Student: The target is a carrier domain-containing protein from Trinickia, or perhaps one domain of it. The binder is an antibody Fv, a VH and a VL. Here are both sequences.
Target: MSEINDYQTPEEAALASIFCEILNLDRIDPDVGYLDLGGNSISLYLILEKVKERYAIDLDPQLFFKRETSSLRELAIAIARQTAVLF
Starting design: VH: QVQLVQSGGGLVQPGGSLRVSCAASGFSFSLLITDWVRQAPGKGFEWVGRSIYYSSKWTTEYAASVRGRFTISRHTSEDLLYLELNTVKTEDTAVYFCARLDEFDPSSSSSSLGFAIWGQGTMVTVSS VL: DIQMTQSPSSVSASVGDRVIITCRASQGISNRLAWYQQKPGRAPRLLIYDASNLHSGVPSRFSGRGSGTEFTLTINSLQPEDFATYYCQQAYDSSLTFGGGTKVEIK

Structure prediction before any mutation:
């Protein structure tokens, strides 16, 4: 069961909600990569569309295929950086 | 009917260049992931690279053995992918396949990262 | 890169035999493993994805098992059309790697 203290940023919390919905999970270890969480190409498309809907950004799909860039922590950093550039 | 149809290839001298094409048909996904894989004569497979098309953006990734020499590109007005082999070496001699990483089996709820759809293969021979 | 080691490199078998092919990963890959069949001059055919799921149209005599670092492909009554080379492939990391192959030959 994820607690509010497990997420360091609003982006992490939002991504955790999206991942749990799309991957049908109750909780997410924020340091575990997307493929280790059971991610695939269809769930990737759905997640990317949810991120676009919420943040108006197109997150790079290549990030999801590497463990070092596809944890919630790393993806949240990517979102925050890209969102900061837009404004 | 989902297909990958390849063309191009042939004989090229060391240091030369050659293009292999992969035409996709029957696809309409907004997220397109296509890989290139090669098989040297009598050998196993080696991954060459991946291209991803999403939201009008195009990204590529390459194996270390070909990075800087090979380029994956897309014809903007067609569902046509190119693998451009530059500065080729004799060890690049292989059958080159394009393959889709996506699962297209309608009876499966899981999208595996296995290659369910393959092009027929294109032979590239690097020889003097 | 994740190294994939297949064994045996070849097996000589008769129609009706049970054939077991093993694939070992150099690190844990969860269930992210695919099995392929390839006949000479042909593109590979996907048999198994996510270690144990049969791809559509694959006969039920094929089965896959395993998780982590150890995986097996089993053919439970070899048929004449099954003489081919079989490859495993990890789908855990973006730099995809394949096993060296197992050639199943007529005894």
């Amino acid at each position: 069961m994820s607690e509010i203290n497990d997420y360091q940023t609003p982006e992490e919390a939002a991504l955790a909600s999206i991942f749990c919905e799309i991957l049908n999970l109750d909780r997410i270890d924020p340091d575990v990569g997307y493929l280790d969480l059971g991610g695939n190409s269809i769930s990737l498309y759905l997640i990317l569309e949810k991120v676009k809907e919420r943040y108006a950004i197109d997150l790079d799909p290549q990030l999801f295929f590497k463990r070092e860039t596809s944890s919630l922590r790393e993806l949240a950093i990517a979102i925050a950086r890209q969102t900061a550039v837009l404004f | 009917q989902v297909q990958l149809v390849q063309s191009g290839g042939g004989l090229v001298q060391p240091g030369g260049s050659l293009r292999v094409s992969c035409a996709a048909s029957g696809f309409s996904f907004s997220l397109l992931i296509t890989d290139w894989v090669r098989q040297a004569p009598g050998k196993g497979f080696e991954w060459v690279g991946r291209s991803i098309y999403y939201s009008s953006k195009w990204t590529t990734e390459y194996a270390a053995s070909v990075r800087g020499r090979f380029t994956i590109s897309r014809h903007t007005s067609e569902d046509l992918l190119y693998l451009e082999l530059n500065t080729v070496k004799t060890e690049d001699t292989a059958v080159y396949f394009c393959a889709r990483l996506d699962e297209f089996d309608p009876s499966s709820s899981s999208s595996s990262l296995g290659f369910a759809i393959w092009g027929q293969g294109t032979m590239v021979t690097v020889s003097s | 890169d994740i190294q994939m080691t297949q064994s045996p490199s070849s097996v000589s078998a008769s129609v009706g035999d049970r054939v077991i092919i093993t694939c070992r990963a150099s690190q844990g890959i969860s269930n992210r493993l695919a099995w392929y069949q390839q006949k000479p001059g042909r593109a590979p055919r996907l048999l198994i994805y996510d270690a144990s799921n049969l791809h559509s149209g694959v006969p039920s005599r094929f089965s896959g098992r395993g998780s982590g670092t150890e995986f097996t492909l089993t053919i439970n009554s070899l048929q004449p059309e099954d003489f081919a080379t079989y490859y495993c492939q990890q789908a855990y990391d973006s730099s995809l790697t394949f096993g060296g192959g197992t050639k199943v030959e007529i005894k």
What does the site look like?

Tutor: Helices supply most of it: L35, D36, S41, I42, L44, Y45, L48, E49, K52, P61, Q62 and F65. Loops add G38, G39, N40, D58, D60, K66, R67 and E68. So greasy and aromatic surface lies among many charges. Both structures and rankings here are computed; nobody has measured binding. I prefix binder residues H: or L:, and names without a prefix are the target's. Numbers simply run along each chain, not by an antibody scheme. A design becomes the new reference only if it ranks better; otherwise all its substitutions are dropped.

Student: First, H:D102L/L:Q27E, in CDR-H3 and CDR-L1. What were the old residues doing?

Tutor: H:D102 hydrogen-bonds to S41, while L:Q27 has no lasting contact. The design ranks better than the start and becomes the reference. H:L102 touches nothing consistently, but L:E27 forms a salt bridge with R67, and H:K57 gains one with D58. Opposite charge facing R67 may help, though the two substitutions are not separated.

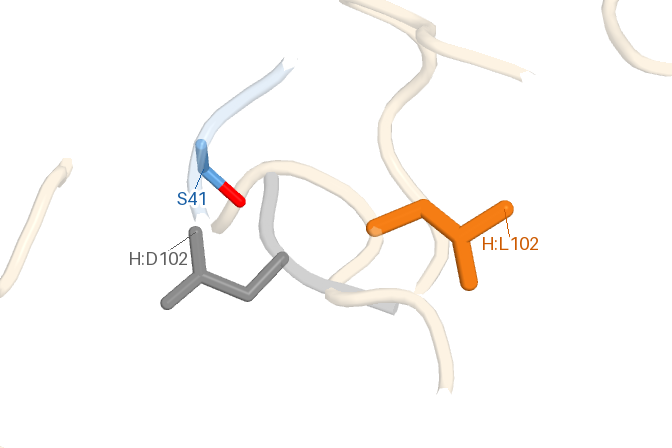
H:D102L near S41, with the old side chain in gray, the new one in orange and the target in blue. Only one of the repeated predictions is pictured each time, with dashes for its possible hydrogen bonds; the text follows the consensus of the predictions, so the two can differ.

Student: Next, H:W58L/H:F104P/L:Y92L, in CDR-H2, CDR-H3 and CDR-L3.

Tutor: H:W58 makes no lasting contact, H:F104 only grazes I42, and L:Y92 lies against R67. Here comes a large predicted gain, and all three substitutions are carried forward. H:L58 still contacts nothing, H:P104 now rests on I42, and L:L92 covers L35, D36 and R67. A nonpolar leucine plausibly suits L35, but the credit is shared among three changes.

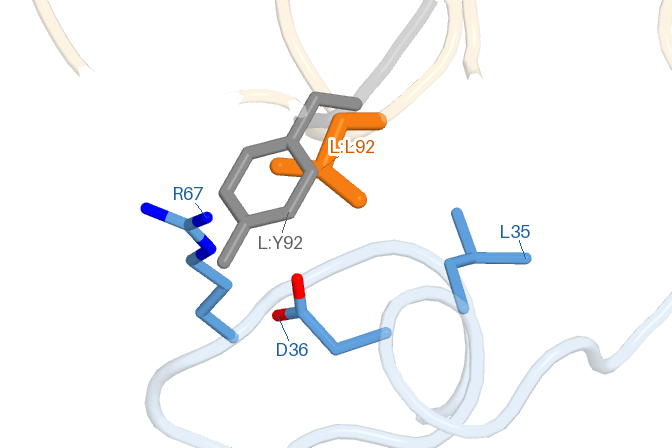
L:Y92L beside L35, D36 and R67.

Student: Then H:L102G/L:E27Q.

Tutor: H:L102 only brushes S41, and L:E27 holds its salt bridge with R67. Predicted affinity rises again, so this is the new reference. H:G102 has no lasting contact. L:Q27 hydrogen-bonds to R67, and L:S30 gains a hydrogen bond to D36. Apparently a polar group can serve R67 without a full charge, though which substitution helps is unresolved.

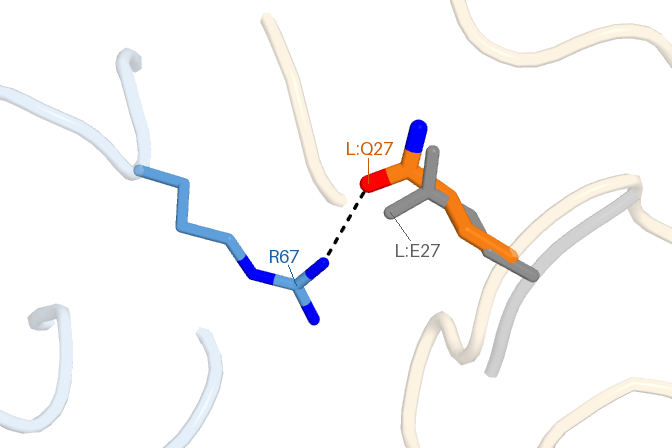
L:E27Q facing R67.

Student: What about H:Y54H/L:R32F, in CDR-H2 and CDR-L1?

Tutor: H:Y54 packs against Y45, L48, E49 and K52 and hydrogen-bonds to E49. The L:R32 side chain hydrogen-bonds to the backbone of L35 and G39 and covers G38. The pair is predicted to be strongly deleterious. The model no longer places the binder reliably, so there are no new contacts to read. One likely factor is that phenylalanine cannot replace arginine's hydrogen bonds.

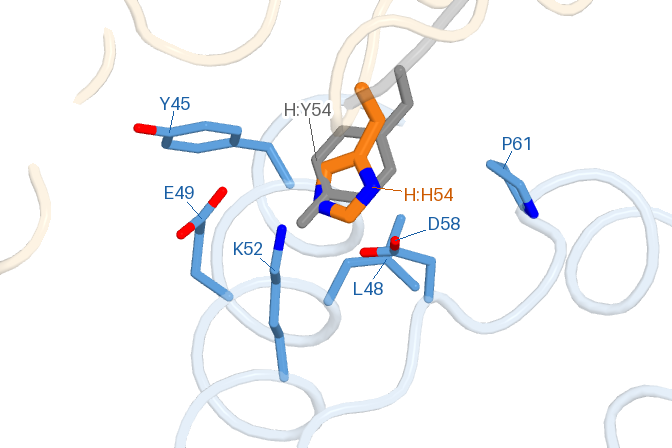
H:Y54H around Y45, L48, E49, K52, D58 and P61.

Student: And H:F29N/L:R32Y, in CDR-H1 and CDR-L1?

Tutor: H:F29 packs on Y45; L:R32 is as before. This ranks far worse. H:N29 loses Y45, whereas L:Y32 still hydrogen-bonds to backbone, now of L35 and G38, and rests on L35. L:S30 loses its hydrogen bond to D36. Small, polar asparagine probably makes a poor partner for an aromatic ring, but the arginine change may contribute too.

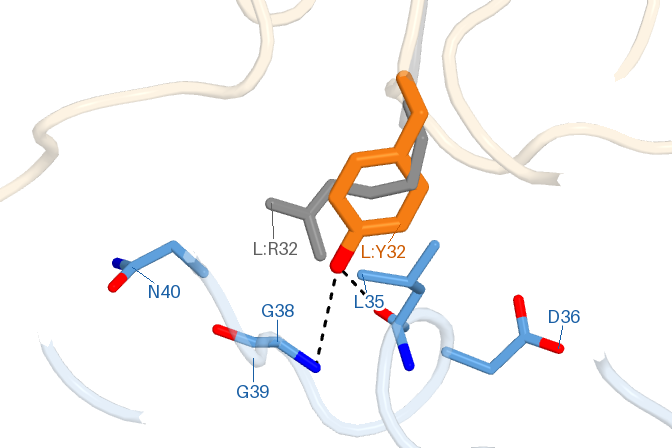
L:R32Y among L35, D36, G38, G39 and N40.

Student: Now H:L32F/L:S30N, in CDR-H1 and CDR-L1.

Tutor: H:L32 has no lasting contact, and L:S30 hydrogen-bonds to D36. Predicted affinity falls. L:N30 keeps the bond to D36, and H:F32 just grazes Y45. Meanwhile H:L31 loses L44 and Y45, and H:S30 loses Y45. The bulkier phenylalanine may be disturbing its neighbors.

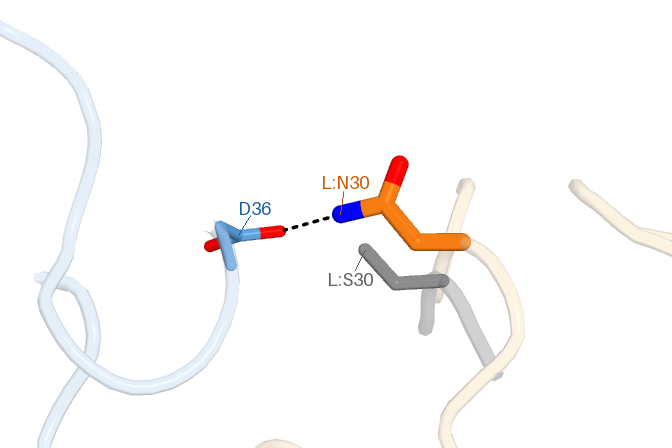
L:S30N next to D36.

Student: H:L31N/L:S95P, in CDR-H1 and CDR-L3?

Tutor: H:L31 packs on S41, L44 and Y45; L:S95 hydrogen-bonds to K66. The pair is predicted to be neutral, so the reference stays. H:N31 keeps only Y45, and L:P95 contacts nothing lastingly. Elsewhere H:I33 reaches S41 and H:R50 reaches Q62 and F65, while H:P104 leaves I42. Gains and losses may roughly cancel.

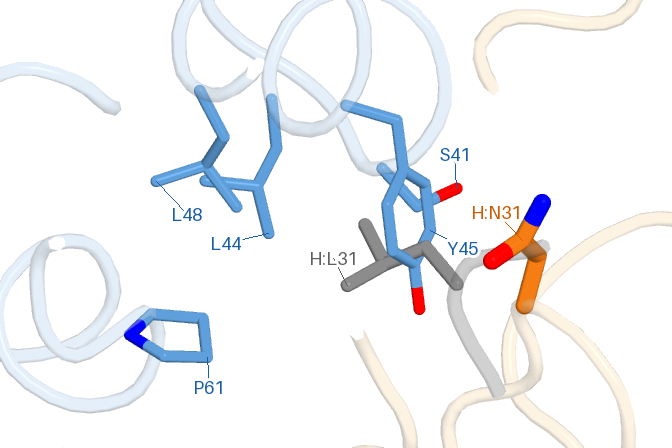
H:L31N near S41, L44, Y45, L48 and P61.

Student: H:F29L/H:L31V/L:S94Q, in CDR-H1 and CDR-L3?

Tutor: H:F29 sits on Y45, and H:L31 on S41, L44 and Y45. L:S94 pairs backbone to backbone with F65, adds a side-chain hydrogen bond to F65's backbone, and packs on its ring. We see a large predicted loss. H:L29 merely grazes I42, H:V31 keeps only Y45, and L:Q94 retains the backbone pairing but shifts its packing to K66. Losing the aromatic ring at H:29 may matter. H:31 is a weaker suspect, since asparagine there also kept only Y45 in a neutral design.

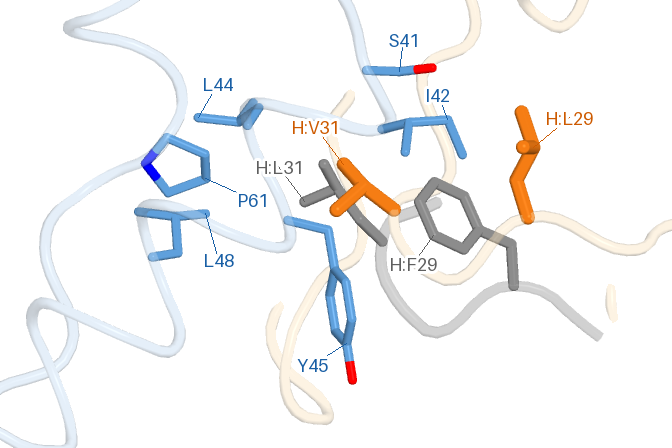
H:F29L and H:L31V near S41, I42, L44, Y45, L48 and P61.

Student: L:Q27Y/L:L92N/L:D93Y, all in the light chain?

Tutor: L:Q27 hydrogen-bonds to R67, L:L92 covers L35, D36 and R67, and L:D93 has a salt bridge with K66 despite lying near like-charged E68. The design ranks far worse. L:Y27 contacts nothing lastingly and L:N92 only skims its old partners. L:Y93 packs broadly, from L35 to R67, and hydrogen-bonds to D36, yet that does not compensate. Polar asparagine is probably a poor match for L35, and K66 loses its acidic partner.

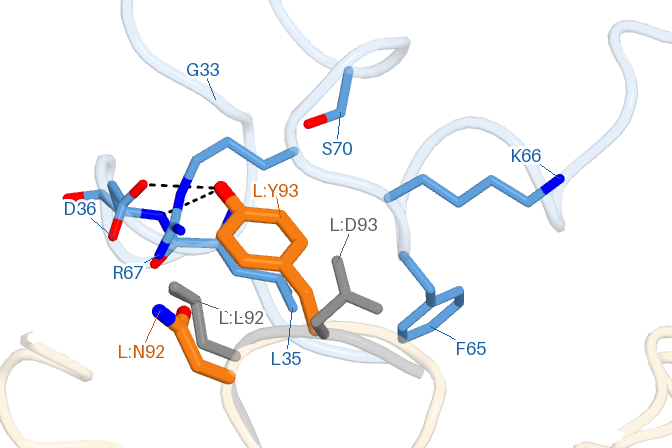
L:L92N and L:D93Y near G33, L35, D36, F65, K66, R67 and S70.

Student: H:Y54T/L:L92I?

Tutor: H:Y54 still spans Y45, L48, E49 and K52, with its hydrogen bond to E49, and L:L92 covers L35, D36 and R67. Predicted affinity falls sharply, and no trustworthy placement remains. Threonine has no aromatic ring and is much smaller, a likely handicap, but isoleucine's share is unknown.

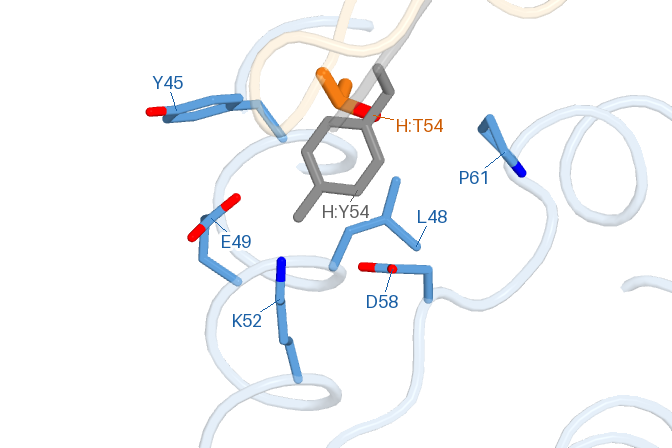
H:Y54T near Y45, L48, E49, K52, D58 and P61.

Student: H:S30T/L:S94R, in CDR-H1 and CDR-L3?

Tutor: H:S30 packs on Y45, and L:S94 engages F65 through backbone and side chain. This one ranks worse. H:T30 only grazes Y45. L:R94 keeps the backbone pairing and gains a salt bridge with E68, but no longer packs on F65. The new charge pair apparently does not repay what is lost.

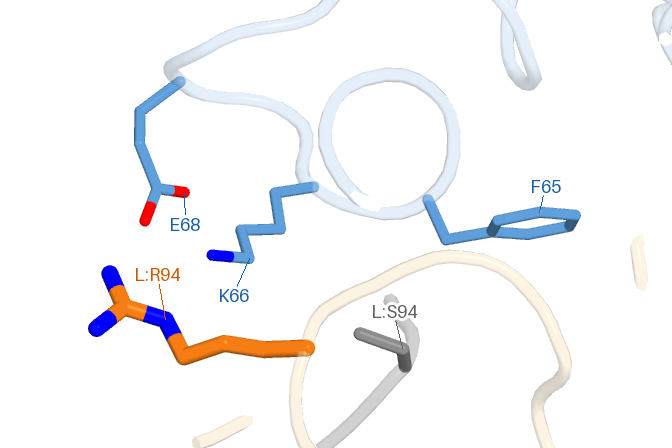
L:S94R near F65, K66 and E68.

Student: H:S51R/H:Y54F, both in CDR-H2?

Tutor: H:S51 just touches Q62; H:Y54 has the contacts already described. The result is a large predicted loss, again without a dependable pose. Phenylalanine keeps the ring but cannot hydrogen-bond to E49, which may hurt. Arginine's added bulk and charge could equally be responsible.

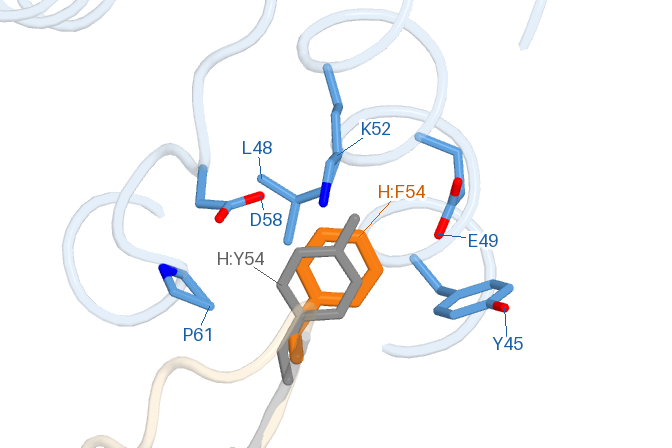
H:Y54F near Y45, L48, E49, K52, D58 and P61.

Student: H:S30I/H:Y54A?

Tutor: H:S30 rests on Y45, beside the broad footprint of H:Y54. Together these substitutions are expected to reduce affinity greatly, and the binder's position becomes uncertain. Alanine is probably too small to fill tyrosine's place.

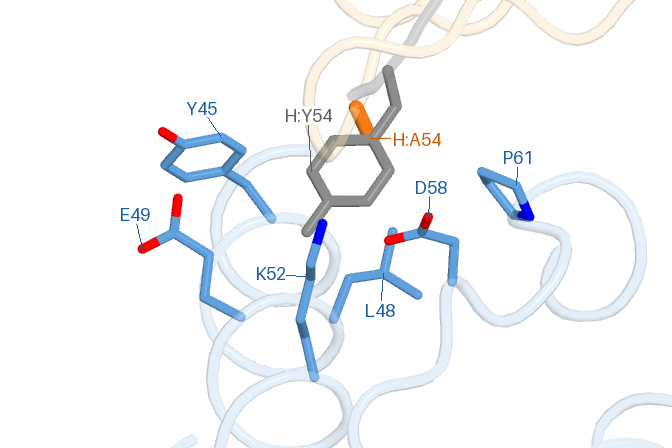
H:Y54A near Y45, L48, E49, K52, D58 and P61.

Student: H:F29Y/H:S108G, in CDR-H1 and CDR-H3?

Tutor: H:F29 packs on Y45; H:S108 has no lasting contact. The design ranks worse, though not drastically. Neither new residue makes a lasting contact, and L:S94 loses its side-chain hydrogen bond to F65. The lost Y45 contact fits the drop, but the contacts don't show why tyrosine fails to keep it.

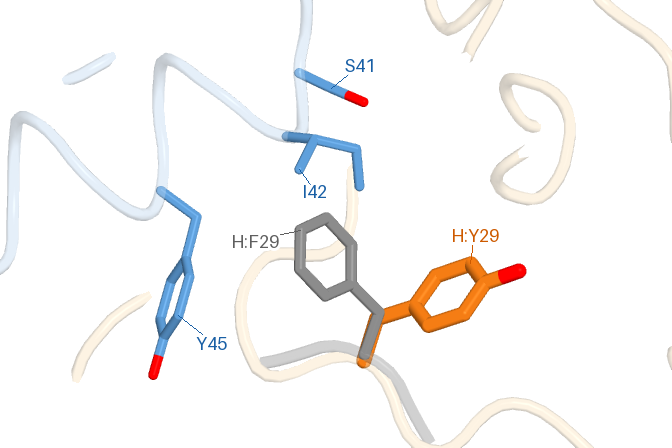
H:F29Y near S41, I42 and Y45.

Student: H:T59Q/H:L101I, in CDR-H2 and CDR-H3?

Tutor: H:T59 hydrogen-bonds to Q62 through both backbone and side chain and packs on it, while H:L101 only brushes S41. The pair is predicted to be strongly deleterious, with no reliable pose. Glutamine's extra length may not fit where threonine does.

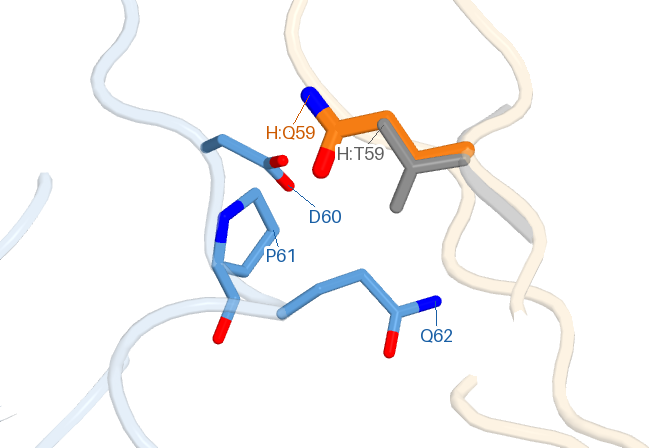
H:T59Q laid onto the earlier design's pose, near D60, P61 and Q62.

Student: H:I52L/L:A91T, in CDR-H2 and CDR-L3?

Tutor: H:I52 packs on P61, Q62 and F65; L:A91 skims L35. This ranks far worse, and the placement is lost. Isoleucine and leucine are equally large and greasy, so the old contacts don't explain the size of the drop.

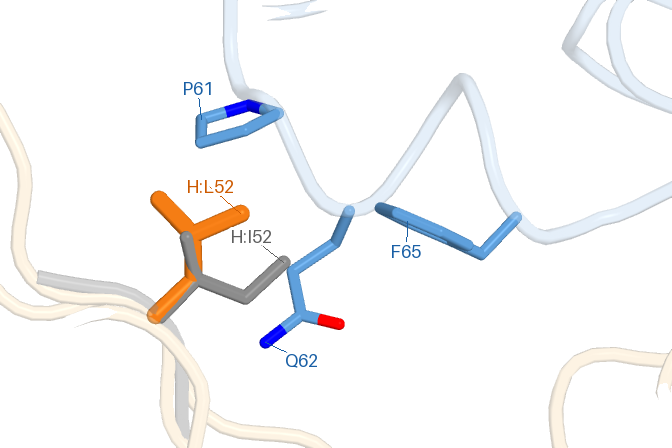
H:I52L laid onto the earlier design's pose, near P61, Q62 and F65.

Student: H:Y54P/H:S112G/L:R32Y?

Tutor: H:Y54 and L:R32 hold their usual contacts, and H:S112 lightly touches N40 and S41. Predicted affinity drops steeply, with no dependable pose. Proline offers neither an aromatic ring nor a side-chain hydrogen bond, a plausible part of the problem.

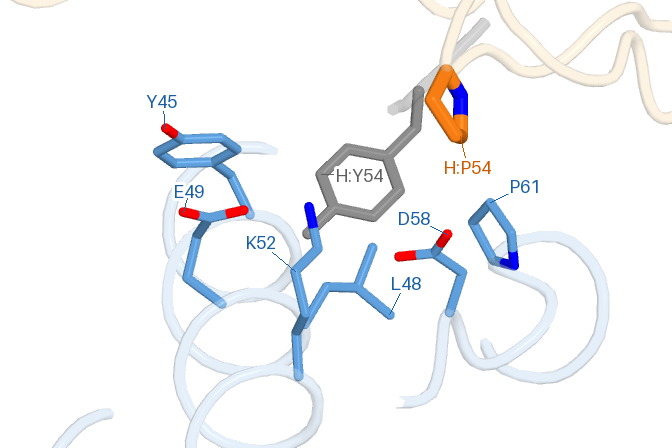
H:Y54P laid onto the earlier design's pose, near Y45, L48, E49, K52, D58 and P61.

Student: So which design is best overall?

Tutor: The one carrying H:W58L, H:D102G, H:F104P and L:Y92L, with L:Q27 back to its original identity. It ranks far better than the start.
Final design: VH: QVQLVQSGGGLVQPGGSLRVSCAASGFSFSLLITDWVRQAPGKGFEWVGRSIYYSSKLTTEYAASVRGRFTISRHTSEDLLYLELNTVKTEDTAVYFCARLGEPDPSSSSSSLGFAIWGQGTMVTVSS VL: DIQMTQSPSSVSASVGDRVIITCRASQGISNRLAWYQQKPGRAPRLLIYDASNLHSGVPSRFSGRGSGTEFTLTINSLQPEDFATYYCQQALDSSLTFGGGTKVEIK

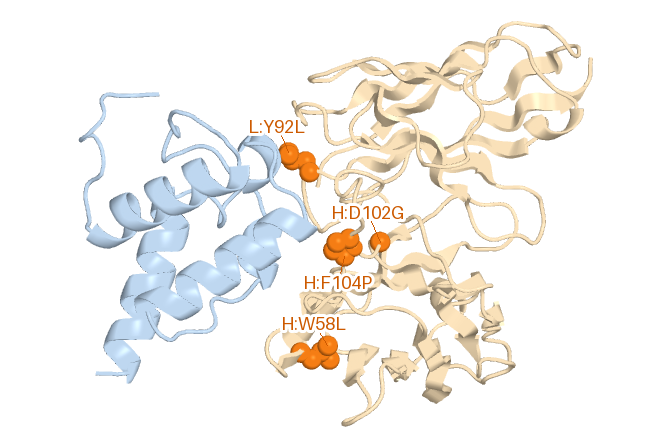
The whole final complex, with the target pale blue, the binder pale orange and the side chains that differ from the start as orange spheres.

Student: What does this target want from a binder?

Tutor: The predictions favor tyrosine at H:54, against Y45, L48, E49 and K52. Histidine, threonine, phenylalanine, alanine and proline all appear in designs that rank far worse, though always alongside other substitutions. Phenylalanine is favored at H:29, since asparagine, leucine and tyrosine all lose Y45. H:30 seems to prefer small serine. H:31 is more forgiving: leucine covers more, but asparagine appears in a neutral design.

Toward P61, Q62 and F65, keep isoleucine at H:52 and threonine at H:59, each with the doubt of a single paired test. In the light chain, leucine at L:92 suits L35, a polar side chain at L:27 suits R67, and an acid at L:93 suits K66. L:30 can reach D36 as serine or asparagine. Arginine at L:32 is favored for the backbone of L35 and G39, and small serine at L:94 for F65.

What to avoid is shrinking H:54, putting polar asparagine at L:92, or trading the F65 contact for a new charge pair. Extra contacts alone are no guarantee, as L:D93Y suggests. Because substitutions came in groups, these are leanings, not isolated effects.